# Tuning a nanobody against human MPRIP

The surface covered by this nanobody on human myosin phosphatase Rho-interacting protein (MPRIP) consisted of a patch of β-strands, the neighboring loops and a small piece of helix. All structures were computed, as was every verdict on whether an edit helped, hurt or left binding unchanged; nothing was measured.

Target sequence: KPIYGGWLLLAPDGTDFDNPVHRSRKWQRRFFILYEHGLLRYALDEMPTTLPQGTINMNQCTDVVDGEGRTGQKFSLCILTPEKEHFIRAETKEIVSGWLEMLMVYPR

Starting nanobody: EVQLVESGGGLVQPGGSLRLSCAASGFFFSDYSMAWYRQAPGKGRELVARIYTGYSTYYADSVKGRFTISRDNAKNTLYLQMNSLRPEDTAVYYCAAKLFSGMIDYTEDAYDYWGQGTLVTVSS

Numbering is sequential along each chain and follows no antibody scheme. Each mutant was made from, and compared with, the best design so far, called the baseline. The first baseline was the starting nanobody, which could not be placed reliably on the target.

## 1. Glutamine in place of Asp31, tryptophan in place of Tyr106

With glutamine in place of Asp31 in CDR1 and tryptophan in place of Tyr106 in CDR3, the mutant probably ranked lower than the baseline. Neither design had a dependable pose, so contacts could not explain the result. Both edits were dropped.

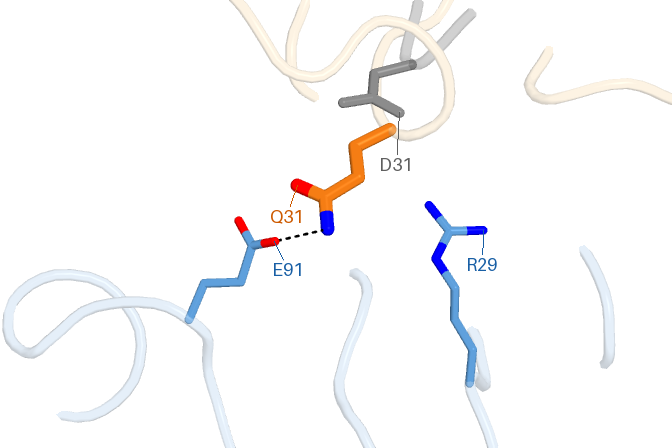
Glutamine (orange) in place of Asp31 (gray), with target Arg29 and Glu91 in blue. The close-ups each come from a single predicted structure, whose polar contacts are dashed; the discussion ignores those that don't recur across predictions.

## 2. Serine in place of Thr53, threonine in place of Ser101

Serine in place of Thr53 in CDR2, together with threonine in place of Ser101 in CDR3, scored far above the baseline. A well-defined complex now emerged. Ser53 hydrogen-bonded through both backbone and side chain to Glu46 in a target loop, while Thr101 only grazed target Gly5 and Gly6.

Serine keeps threonine's hydroxyl without the methyl group, which may have let CDR2 settle against the glutamate. Neither edit was tested alone, however, so the credit belonged to the pair. Both entered the baseline.

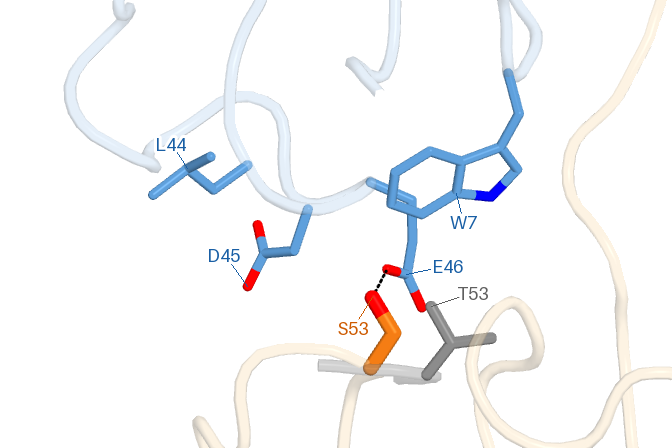
Serine in place of Thr53, with target Trp7, Leu44, Asp45 and Glu46.

## 3. Valine in place of Ser33

Valine in place of Ser33 in CDR1 probably scored below the baseline. Serine had hydrogen-bonded to target Glu46, whereas valine, lacking a hydroxyl, could only rest against it.

Nearby contacts shifted too. Binder Ser30 and Ser56 gained hydrogen bonds to target Arg29 and Asp45, respectively, but CDR2 lost packing against target Glu46 and Met47, along with the backbone bond from its Gly54 to Asp45. Taking a polar partner away from a carboxylate may have outweighed the gains. Ser33 stayed.

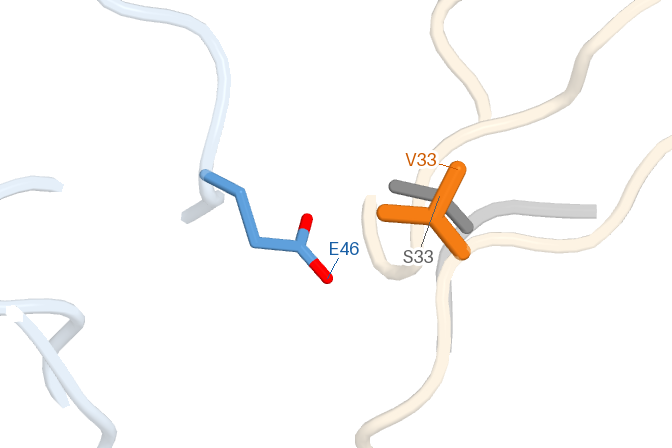
Valine in place of Ser33, with target Glu46.

## 4. Asparagine in place of Asp31

The mutant with asparagine in place of Asp31 ranked far lower. In the baseline, this CDR1 aspartate formed a salt bridge with target Arg29, lay against target Trp7 and hydrogen-bonded to that tryptophan through its backbone. With asparagine, the nanobody had no reliable placement.

The two side chains are almost the same size, so the lost negative charge was the likeliest cause. Asp31 was kept.

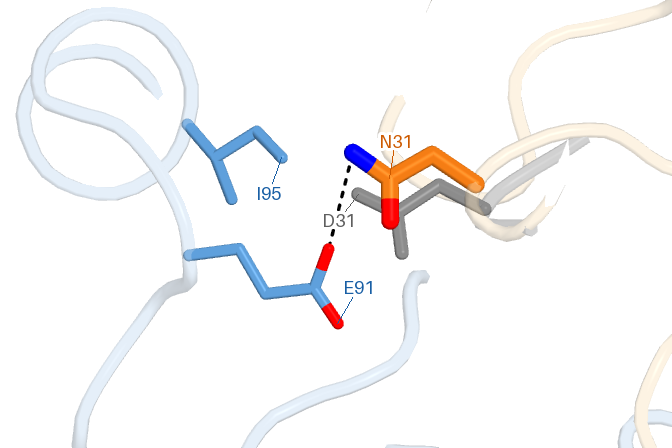
Asparagine in place of Asp31, with the old binder overlaid on the new pose and target Glu91 and Ile95 drawn.

## 5. Histidine in place of Phe100

Histidine in place of Phe100 in CDR3 scored below the baseline. Both rings packed against target Phe31 and Glu46, and the mutant even added packing from binder Phe28 and Asp31 onto target Arg29. The contacts therefore did not explain the drop, though a smaller, more polar ring may have been a poorer partner for the target's phenylalanine. The edit was discarded.

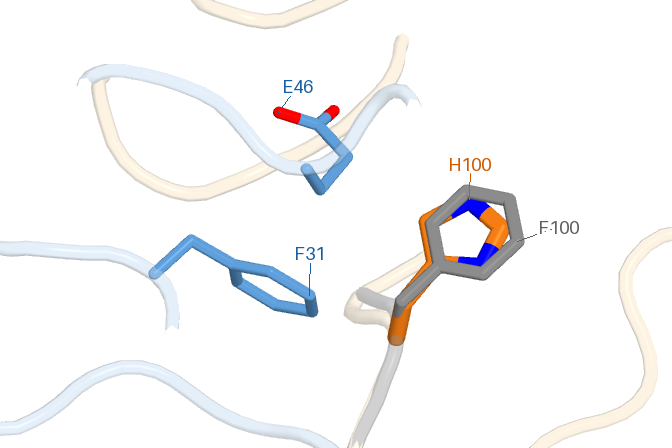
Histidine in place of Phe100, with target Phe31 and Glu46.

## 6. Asparagine in place of Ser53

With asparagine in place of Ser53, the design ranked far lower. Serine's hydrogen bonds to target Glu46 gave way to a complex too uncertain to interpret. Asparagine can also donate hydrogen bonds, but its amide is bulkier and reaches farther than a hydroxyl, which suggested that this CDR2 site had little room to spare. Ser53 remained.

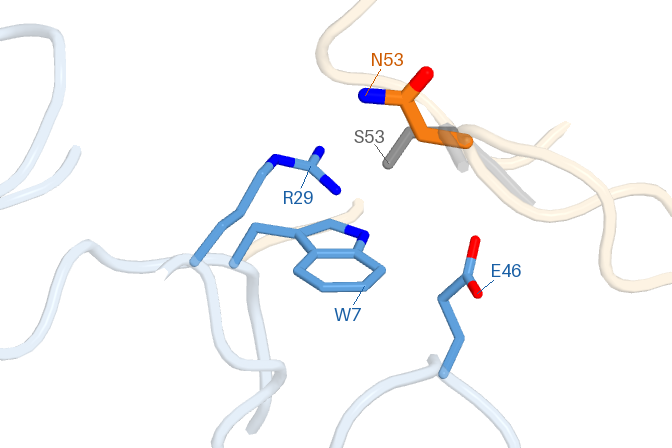
Asparagine in place of Ser53, with the old binder overlaid on the new pose and target Trp7, Arg29 and Glu46 drawn.

## 7. Lysine in place of Tyr52

Lysine in place of Tyr52 in CDR2 scored far below the baseline. The tyrosine had lain against target Glu46 and Met47, and without it no convincing pose was found. A positive charge near a glutamate looks attractive on paper, but a flexible lysine presumably could not replace the ring's broad packing surface. Tyr52 was retained.

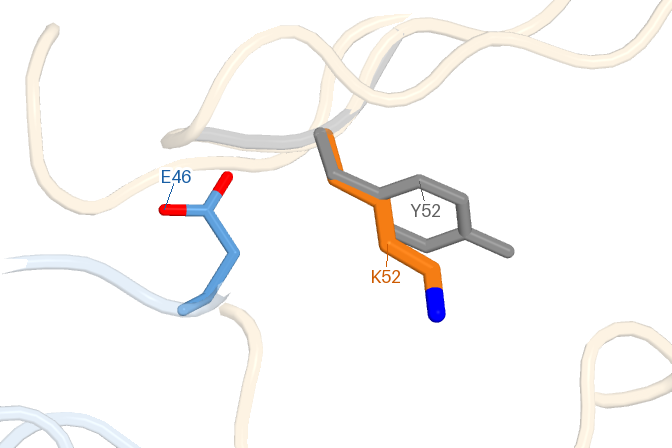
Lysine in place of Tyr52, with the old binder overlaid on the new pose and target Glu46 drawn.

## 8. Threonine in place of Ser33

The mutant carrying threonine in place of Ser33 ranked higher. Threonine preserved the side-chain hydrogen bond to target Glu46 and added one from its backbone.

Valine, with nearly the same shape but no hydroxyl, had probably ranked lower than serine. The extra bulk thus seemed useful only when the glutamate kept its polar partner. Thr33 joined the baseline.

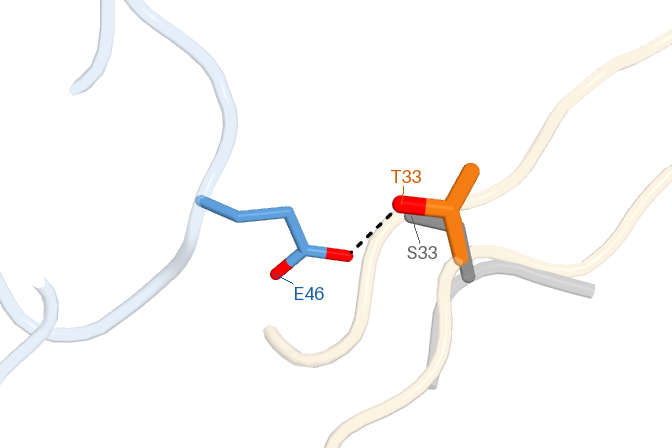
Threonine in place of Ser33, with target Glu46.

## 9. Histidines in place of Gly54 and Gly102

Histidines in place of both Gly54 in CDR2 and Gly102 in CDR3 left the design scoring far below the baseline. Gly54 had brushed target Asp45, and Gly102 had made a backbone-to-backbone hydrogen bond with Gly5 in a target strand. The mutant had no trustworthy pose.

Glycine allows close approaches and unusual backbone turns, so a ring could have disrupted either site. Which edit mattered remained unknown, and both glycines stayed.

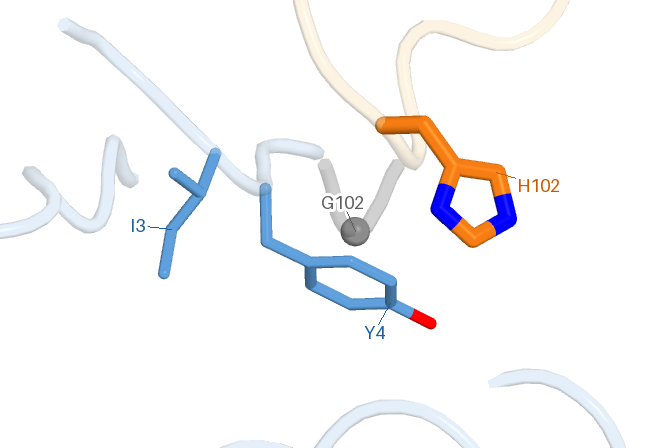
Histidine in place of Gly102, with the old binder overlaid on the new pose and target Ile3 and Tyr4 drawn.

## 10. Histidine in place of Thr33, tryptophan in place of Phe100

Combining histidine in place of Thr33 with tryptophan in place of Phe100 gave a mutant that ranked far lower. Thr33 had hydrogen-bonded to target Glu46, while Phe100 had packed against that same glutamate and target Phe31. After the edits, the placement became uncertain. Enlarging two neighbors of Glu46 may have crowded it, although either edit alone could have been responsible. Neither was kept.

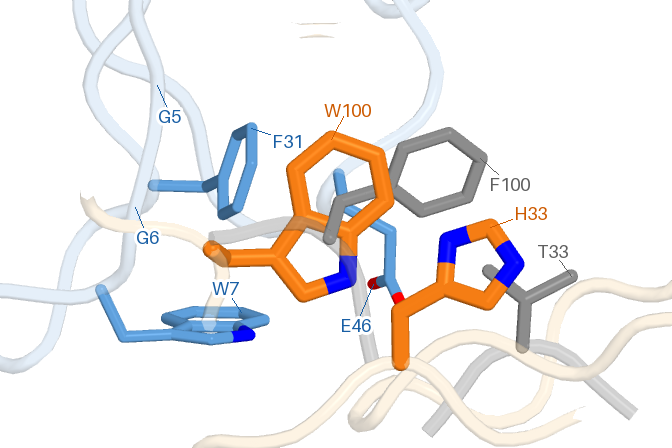
Tryptophan in place of Phe100 and histidine in place of Thr33, with target Gly5, Gly6, Trp7, Phe31 and Glu46.

## 11. Glutamate in place of Phe28

Glutamate in place of Phe28 in CDR1 scored about level with the baseline. Neither side chain made a consistent contact with the target, which fitted the indifference to so large a chemical change. The baseline kept Phe28.

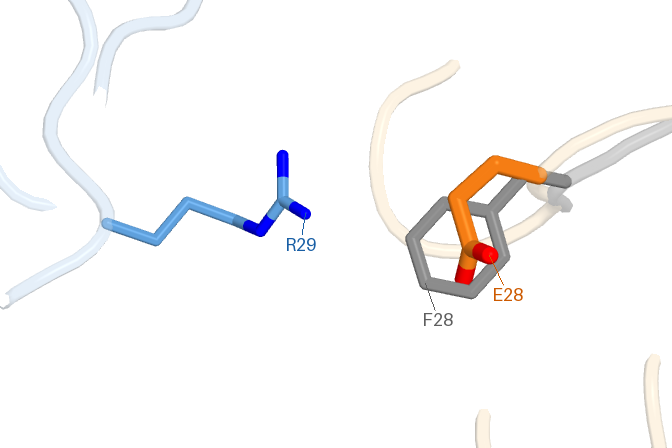
Glutamate in place of Phe28, with target Arg29.

## 12. Arginine in place of Phe28, tyrosine in place of Phe100

Arginine in place of Phe28, paired with tyrosine in place of Phe100, scored above the baseline. Where Phe28 had lacked a steady partner, Arg28 formed a salt bridge with target Glu91 and packed against target Arg29, despite their like charges. Tyr100 maintained the packing against target Phe31 and Glu46.

The salt bridge offered a plausible explanation, but no mutant separated its effect from the tyrosine's. Both edits were carried forward.

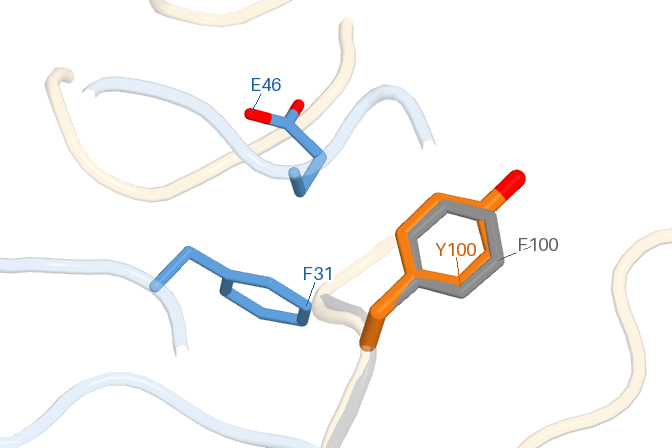
Tyrosine in place of Phe100, with target Phe31 and Glu46.

## 13. Glutamate in place of Tyr106

With glutamate in place of Tyr106 in CDR3, the mutant ranked far lower. Tyrosine had nestled against target Pro2, Ile33 and Pro48 and hydrogen-bonded to the backbone of target Glu46. The glutamate version could not be positioned with confidence, probably because it removed the ring and brought a charge to a largely nonpolar patch beside an acidic loop. Tyr106 stayed.

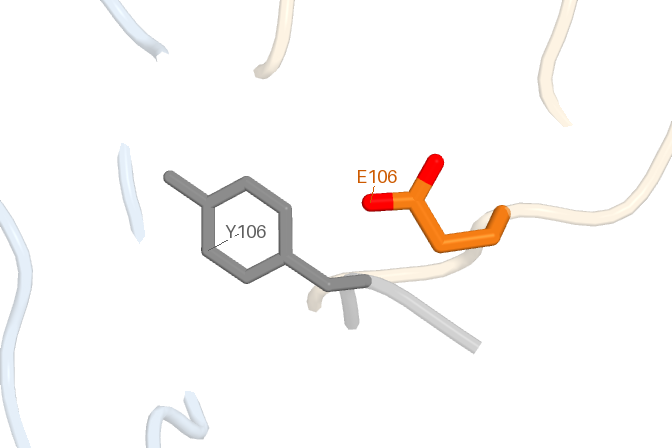
Glutamate in place of Tyr106, with the old binder overlaid on the new pose and no target residue near enough to draw.

## 14. Tryptophan in place of Tyr106

Tryptophan in place of Tyr106 scored below the baseline. The larger ring still met target Pro2, Ile33 and Pro48, and also packed against target Phe31 and Glu46. However, the hydrogen bond to the Glu46 backbone disappeared, and binder Ile104 lost its packing against target Pro2 and Tyr4. The extra surface apparently did not repay those losses, and the edit was dropped.

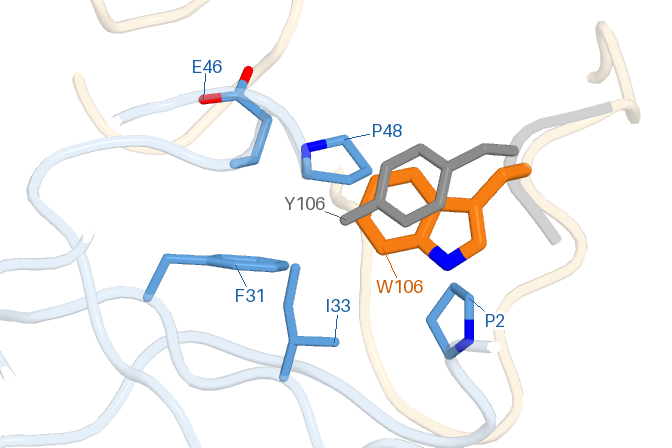
Tryptophan in place of Tyr106, with target Pro2, Phe31, Ile33, Glu46 and Pro48.

## What MPRIP wants from a binder

The best design overall was mutant 12, which ranked far higher than the start and had a confidently predicted interface. It differed from the start by Arg28, Thr33, Ser53, Tyr100 and Thr101.

Final nanobody: EVQLVESGGGLVQPGGSLRLSCAASGFRFSDYTMAWYRQAPGKGRELVARIYSGYSTYYADSVKGRFTISRDNAKNTLYLQMNSLRPEDTAVYYCAAKLYTGMIDYTEDAYDYWGQGTLVTVSS

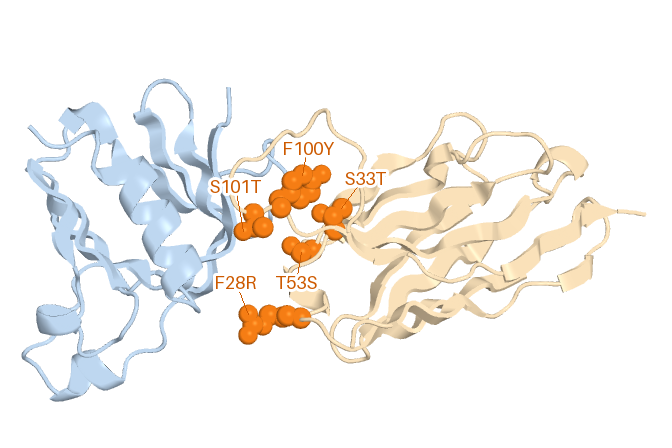
The final complex, with the target pale blue, the binder pale orange and side chains that differ from the start as orange spheres.

The predictions favored surrounding target Glu46 with small hydroxyl side chains and aromatic rings. On the binder, that meant threonine at 33 and serine at 53 for hydrogen bonds, with tyrosine at 52 and tyrosine or phenylalanine at 100 for packing. Tyrosine was preferred at 106, where it combined nonpolar contact with a hydrogen bond to the target backbone.

Along the target strands, they favored a negative charge at binder position 31, facing target Arg29. Binder Gly102 paired with the backbone of target Gly5, Met103 packed against target Tyr4 and Met102, and Ile104 covered target Pro2, Tyr4 and Gly5, though positions 103 and 104 were never varied. Arginine at 28, reaching target Glu91, was a possible bonus.

For predicted binding, the edits to avoid were neutralizing Asp31, exchanging the interface tyrosines for charged residues, and putting asparagine at 53, histidine at 100 or tryptophan at 106. Removing the hydroxyl at 33 was probably unfavorable too. Added bulk fared badly at 33 and 100 together, and at 54 and 102 together, so the predictions favored a close fit with its hydrogen bonds intact over larger side chains.